A loop leucine with arginines nearby marked the binding site on this target, a bacterial DUF433 domain-containing protein. Helices bearing both nonpolar and charged side chains made up much of the rest.

Target sequence: MVLAVEAPPLRQDAKGGLRVGASRVLVELVIRAFKDGATAETIAQRYPTATLTDIYGVIAYYLRHQPEMEAYMRTREHQAQAVLERLEEHQRDTTELRKRLLARQQPVTV

Starting minibinder, 78 residues: MSKKKLTKEEKLAQIMAEAKDAYEEYSKGSPFDEDEFYDKLVGIVAEYDIDDPFELTAIMSDLKDLVDAYREEKKALQ

A model of the two together, with the target as the first chain:
């Protein structure tokens, strides 16, 4: 019997994001939950398409490679914040238009 | 019928369906512009109360993959 050496369960998608094993779960979701105090078992319940084995593998990889993984996390946070800002701008523009239409019944003095 | 809140799975399923419909309508009248269509996808997702930045990024990435696959399927039919 020979024990196999296995690669860590991180798979890079076409957009530079890291996914957990064969799943579509993003590595940053696992890492954030772990840093917030969740156990691997709790994380597996939260993201049931990722296996418990792969979640432990991601956590171990994070602990072993913290500087590189924190740089990855910062990059992904920046990208995610840009998406959130576009959504908030979209919602604000819609809200302001609705407010101006509703103001027809109370003339604007400006 | 008034739904105050959808489950996460219901939100994702509805978002995916709306993205397919939006592509079908968009592709009828316009040459495909990736940035313009991305903004349409943003508008779809903005209708749902999802405010976790990582979840939003995951959803946008999954939507792009769906649309890319759908575009490839349509090209194969022509």

Nothing was measured in a lab: the structures were modelled, and each effect was judged from the predicted interface.

The first step combined four binder edits, Ala46Met, Asp52Pro, Phe54Thr and Asp65Glu. Ala46 had touched target His90 and Gln91, Asp52 and Asp65 had salt-bridged target Arg32 and Lys15, and Phe54 had covered a broad target patch including Leu29, Met73 and Ala80. Predicted binding was reduced, and no reliable pose emerged. Losing an acid and a large ring together may have been responsible.

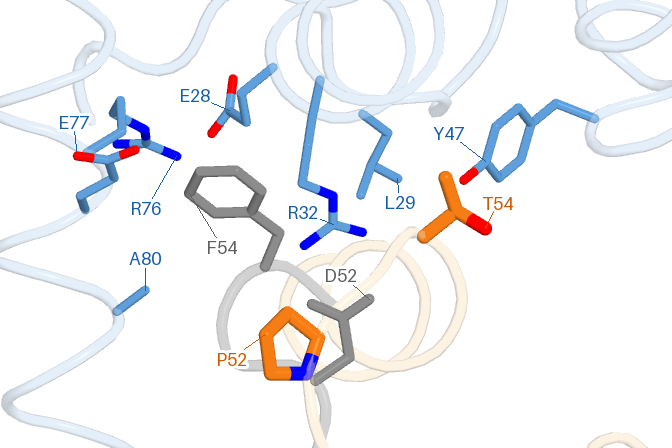
Phe54Thr and Asp52Pro overlaid on the starting pose near target Leu29, Arg32 and Ala80, with old side chains gray, new ones orange and target residues blue. These views use one predicted model apiece and draw its polar contacts as dashes; the description keeps to bonds found in a majority of the models.

Again from the start, Phe54Leu and Met60Ile changed that same ring and a helix 3 methionine that grazed target Val83. The pair was computed to be unfavorable. The binder could not be placed with confidence, leaving the cause open.

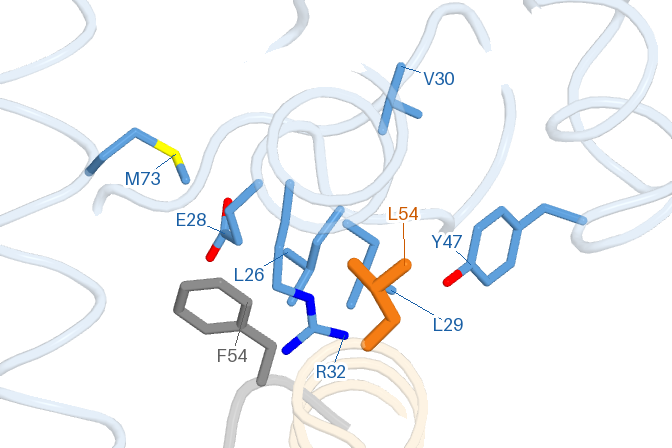
Phe54Leu overlaid on the starting pose beside target Glu28, Leu29 and Arg32.

Next came Asp35Glu in helix 2 and Ala58Gln in helix 3. Asp35 had brushed target Arg86, while Ala58 rested on the target's loop leucine, Leu26. Predicted binding improved greatly, and this design became the parent, the base for further edits. Gln58 hydrogen-bonded to the target backbone at Arg24 and Leu26 and lay against Leu26 and Leu29, while binder Glu55 gained a hydrogen bond to target Tyr47. Glu35 held no lasting contact, so an amide reaching the loop backbone seemed the likelier explanation, though the edits were not separated.

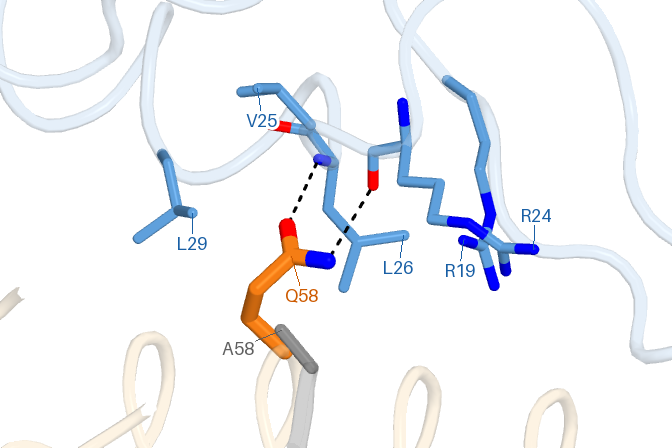
Ala58Gln with target Arg24, Val25, Leu26 and Leu29.

Val45Leu and Ser61Gly replaced a valine lying against target Leu87 and a serine hydrogen-bonded to target Arg19. The result was a predicted loss. Both new residues only skimmed those partners, and binder Ala46 lost contact with target Leu87. Glycine may also have loosened helix 3.

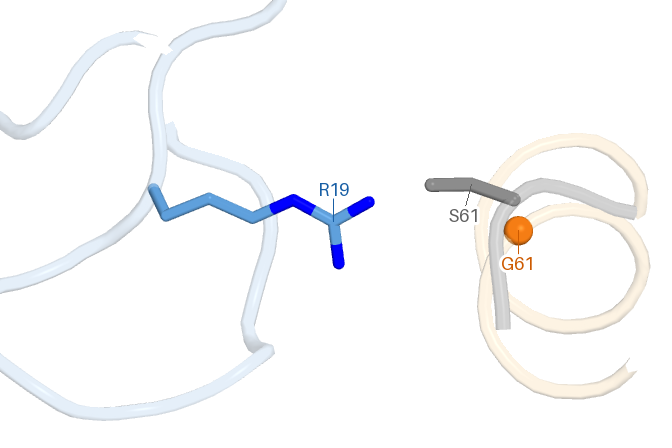
Ser61Gly beside target Arg19.

The following step made Val42Glu, Phe54Leu, Thr57Phe and Gln58Ala. Val42 had sat against target Arg86, Leu87 and His90, Phe54 on its broad patch, Thr57 lightly on target Leu26, Arg76 and Ala80, and Gln58 on the loop. Together they were predicted to destabilize the complex strongly. Glu42 salt-bridged target Arg86 and Phe57 found new packing, but Leu54 covered less, Ala58 lacked the backbone hydrogen bonds, and binder Asp39 lost its own bridge to Arg86. Those losses probably outweighed the additions.

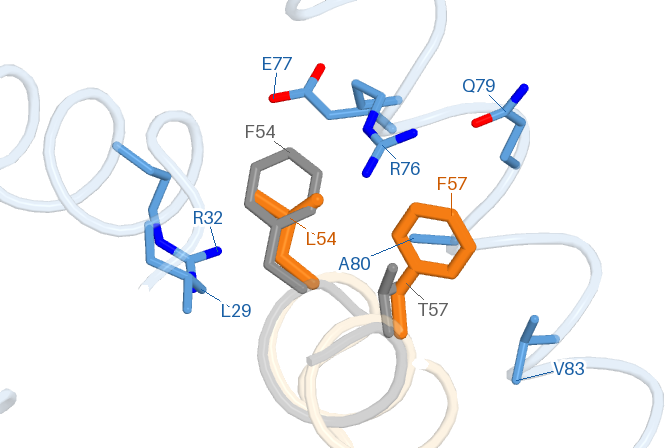
Phe54Leu and Thr57Phe near target Arg32, Arg76, Ala80 and Val83.

Val42Glu was then paired with Tyr38Leu, at a helix 2 tyrosine that just reached target Val83. This was expected to reduce affinity. Leu38 made no stable contact, and Glu42 again paired with target Arg86 as binder Asp39 let go, suggesting that the two acids competed for one arginine.

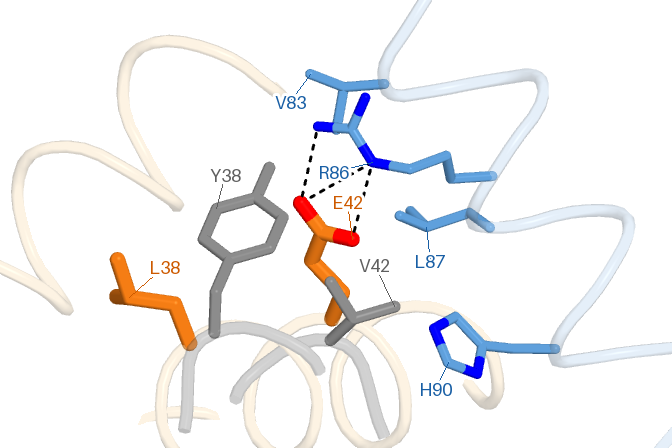
Val42Glu and Tyr38Leu facing target Val83, Arg86 and Leu87.

Phe54Leu and Ser61Met altered the broadly packed ring and the serine bonded to target Arg19. Predicted binding improved, and both were carried forward. Leu54 kept target Glu28, Arg32 and Glu77, while Met61 settled on target Leu26. Nonpolar cover for that leucine plausibly made up for the lost hydrogen bond and smaller footprint, although neither edit was tested alone.

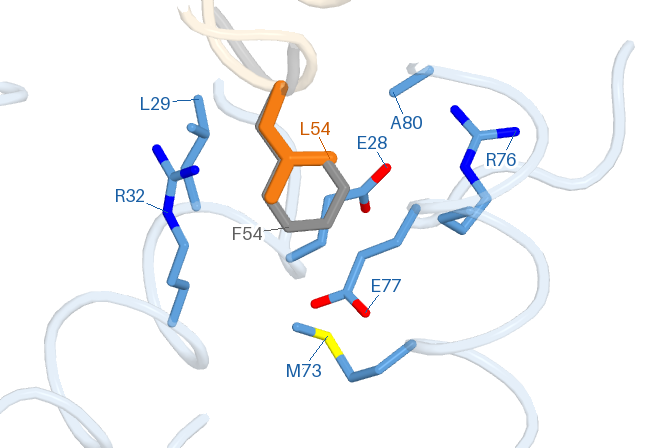
Phe54Leu among target Glu28, Arg32 and Glu77.

On this parent, Gly43Leu and Glu47Met changed helix 2 residues that scarcely met target His90 and Thr94, respectively. A large predicted loss followed. Leu43 leaned on His90 and Met47 grazed target Arg98, contacts that did not explain the drop.

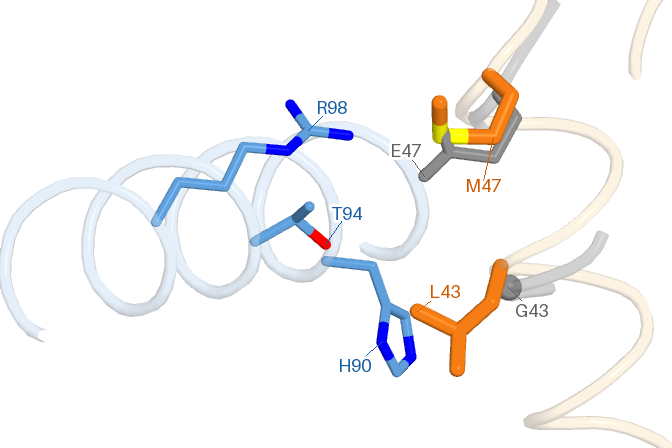
Glu47Met and Gly43Leu near target His90, Thr94 and Arg98.

Tyr48Lys and Pro53Tyr came next. The loop tyrosine had lightly touched target Gln91, and the proline, at the start of helix 3, had nestled against target Ala80, Gln81 and Leu84. Predicted binding fell sharply, with no dependable pose. A tyrosine may have been too bulky so close to the target helix.

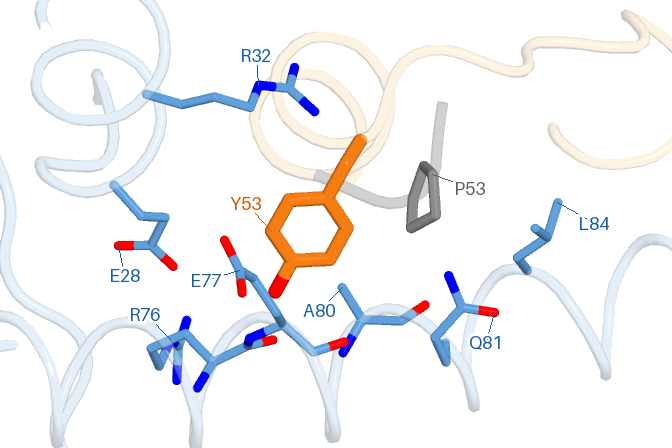
Pro53Tyr overlaid on the parent's pose by target Ala80, Gln81 and Leu84.

Tyr38Phe and Asp52Glu edited a ring now resting on target Arg86 and the loop acid paired with target Arg32. The combination was computed to be highly unfavorable. Phe38 kept its contact, but Glu52 lost the salt bridge, which suggested that side-chain length mattered there as well as charge.

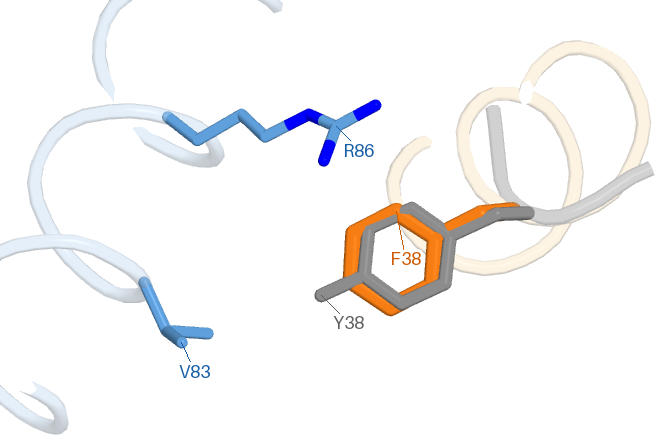
Tyr38Phe beside target Val83 and Arg86.

Another step brought Tyr23Phe, Val42Leu, Asp51Lys and Pro53Ala. Tyr23 in helix 1 had no steady partner, Asp51 grazed target Leu84, Val42 met target Arg86, Leu87 and His90, and Pro53 met target Ala80, Gln81 and Leu84. The set was predicted to stabilize the complex and became the parent. Phe23 and Lys51 added no contacts, Leu42 lay on Arg86, and Ala53 kept Ala80 and Leu84. Binder Asp39 gained a hydrogen bond to target His90, and binder Leu56 reached target Val83, so the benefit may have come from a subtle reseating of the helices.

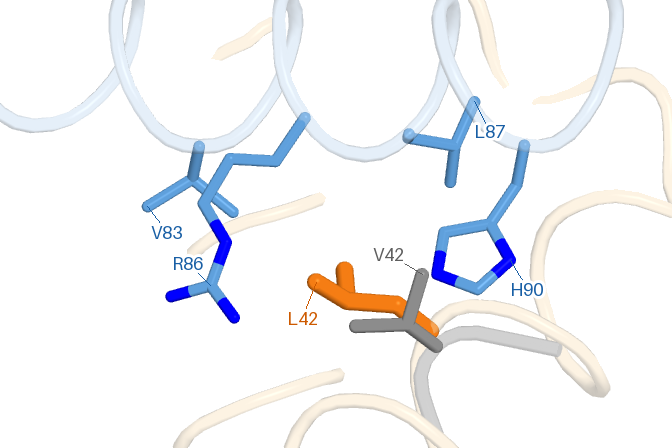
Val42Leu with target Val83, Arg86, Leu87 and His90.

Leu56Tyr and Asp65Tyr put two rings on helix 3. Leu56 had fitted against target Val83, Leu84 and Leu87, and Asp65 now salt-bridged target Arg19 and Arg24. Expected affinity dropped steeply, and the pose became uncertain. Crowding the nonpolar patch and removing the arginines' counter-charge were both plausible causes.

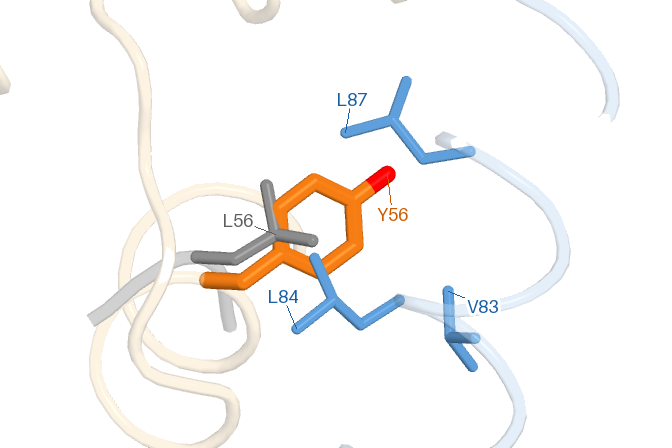
Leu56Tyr by target Val83, Leu84 and Leu87.

Ala53Ser and Glu55Val changed the alanine on target Ala80 and Leu84 and the glutamate that lay on target Leu29 while bonding to Tyr47. Predicted binding was greatly reduced. No trustworthy pose remained, but valine could not have made that hydrogen bond, and serine may have suited its nonpolar neighbors poorly.

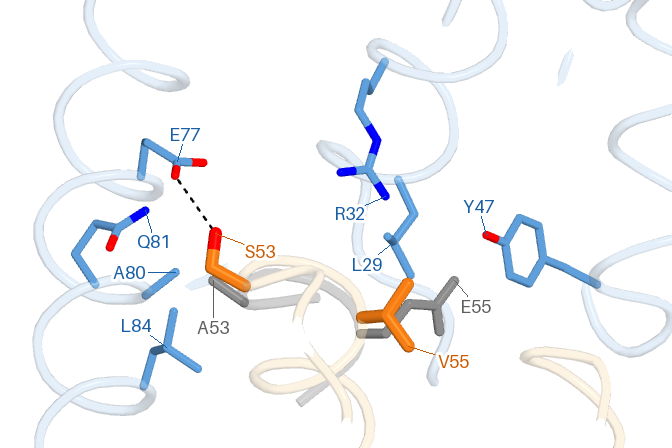
Ala53Ser and Glu55Val near target Leu29, Tyr47, Ala80 and Leu84.

Leu56Glu and Asp62Asn replaced the leucine on the nonpolar patch and an aspartate only marginally touching target Arg24. This gave a large predicted loss and no well-defined complex. The cost of burying a charge among the target's valine and leucines was a likely contributor.

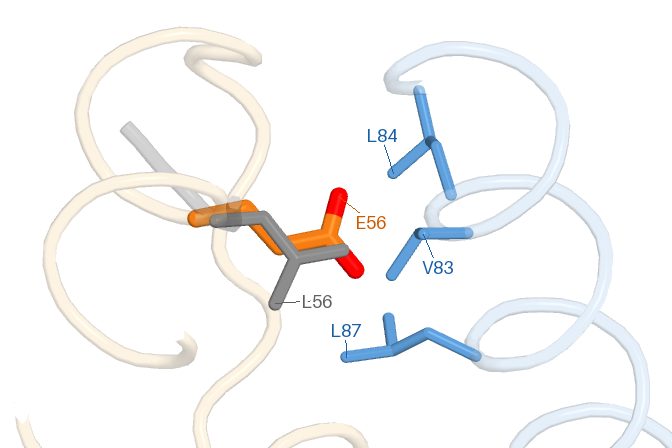
Leu56Glu overlaid on the parent's pose at target Val83, Leu84 and Leu87.

Ile50Val, Ala53Pro, Gln58Ala and Glu73Leu were tried together. Ile50 had skimmed target Leu84 and Leu87, Ala53 sat on Ala80 and Leu84, Gln58 held the target loop, and Glu73 had no regular partner. The step was computed to be very unfavorable, leaving the placement unresolved. Proline had served at position 53 in earlier parents, so losing the glutamine's hydrogen bonds seemed the stronger suspect, though the starting design had docked without them.

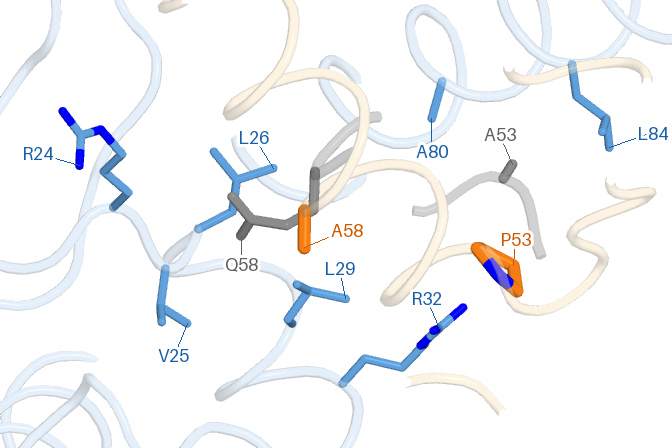
Gln58Ala and Ala53Pro overlaid on the parent's pose near target Arg24, Leu26, Ala80 and Leu84.

Ala46Val, Asp52Gln, Leu56Tyr and Met61Val spanned the interface. Ala46 had touched target Leu87 and made a backbone hydrogen bond with Gln91, while the others engaged the target's Arg32, nonpolar patch and Leu26, respectively. The edits were expected to reduce affinity severely. With no credible pose and so many contacts altered, no single cause could be assigned.

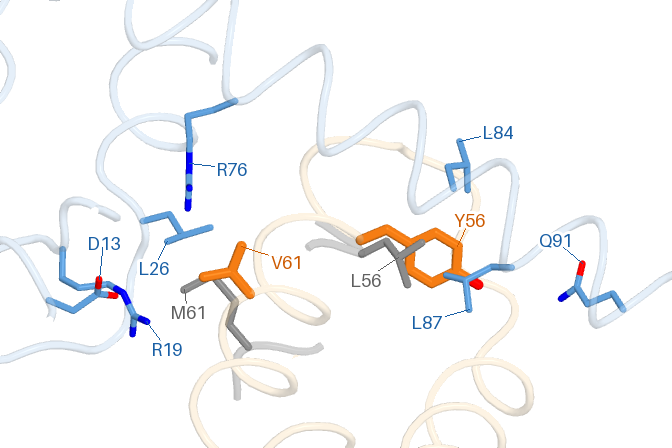
Leu56Tyr and Met61Val with target Leu26, Leu84 and Leu87.

Phe23Tyr and Leu42Glu changed a ring with no steady target contact and the leucine on target Arg86. Predicted binding was reduced. Glu42 bridged to Arg86 and touched target Leu87, but binder Tyr38 and Asp39 lost their interactions with that arginine, and binder Met61 left target Leu26. Competition between the acids again fitted.

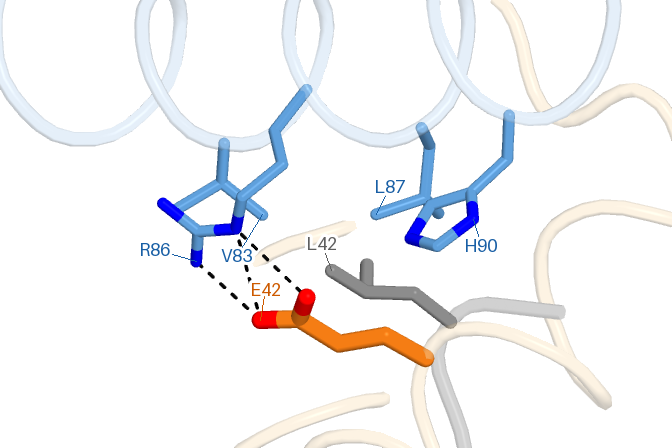
Leu42Glu facing target Arg86, Leu87 and His90.

Lys8Val and Ala46Val replaced a helix 1 lysine that grazed target Tyr47 and the alanine beside target Leu87 and Gln91. They were predicted to destabilize the complex markedly. Val8 packed against Tyr47 and binder Glu9 gained contacts, but Val46 lost the backbone hydrogen bond, and binder Asp39 lost its bonds to target Arg86 and His90. The branched valine at 46 may have displaced helix 2.

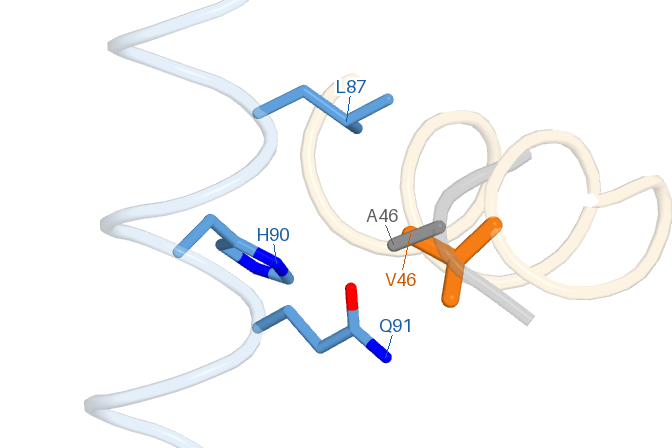
Ala46Val beside target Leu87, His90 and Gln91.

Glu55Met and Asp62Glu altered the glutamate on target Leu29 and Tyr47 and the aspartate at the edge of target Arg24. The predicted loss was large, and no firm pose was found. Like valine earlier, methionine lacked the carboxylate that bonded to Tyr47, a possible shared cause.

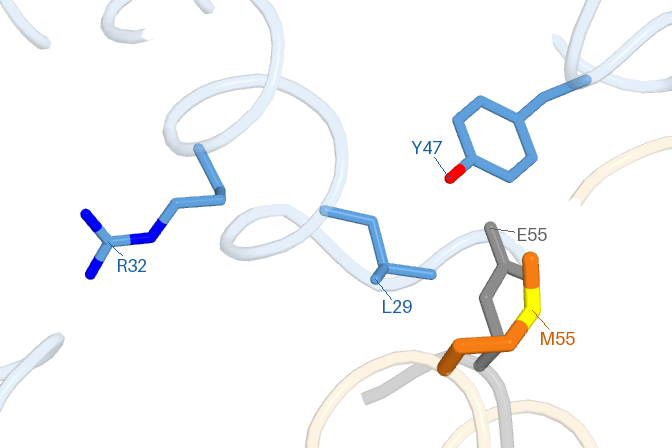
Glu55Met near target Leu29, Arg32 and Tyr47.

The best design overall carried Tyr23Phe, Asp35Glu, Val42Leu, Asp51Lys, Pro53Ala, Phe54Leu, Ala58Gln and Ser61Met. Its interface was modelled with confidence, and predicted binding was greatly improved over the start.

Final sequence: MSKKKLTKEEKLAQIMAEAKDAFEEYSKGSPFDEEEFYDKLLGIVAEYDIKDALELTQIMMDLKDLVDAYREEKKALQ

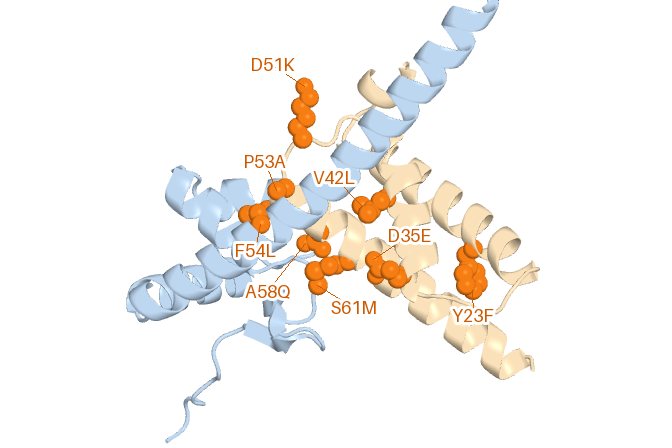
The final complex, with the target pale blue, the binder pale orange and side chains that differ from the start as orange spheres.

Because edits always came in groups, the preferences at single positions remained inferences. At the target loop, the predictions favored a binder with glutamine at 58 to bond to the backbone, methionine at 61 to cover Leu26, and aspartate at 65 for Arg19 and Arg24. Against the target helices, they favored leucine at 56 on Val83, Leu84 and Leu87, small nonpolar residues at 46 and 53, and leucines at 42 and 54. They also favored well-placed binder acids: Asp39 for target Arg86 and His90, Asp52 for target Arg32, and Glu55 for target Tyr47. They disfavored designs that put a competing acid at 42, a ring or charge at 56, more bulk at 46 or tyrosine at 53, and those that gave up the polar contacts at 52, 55 or 58.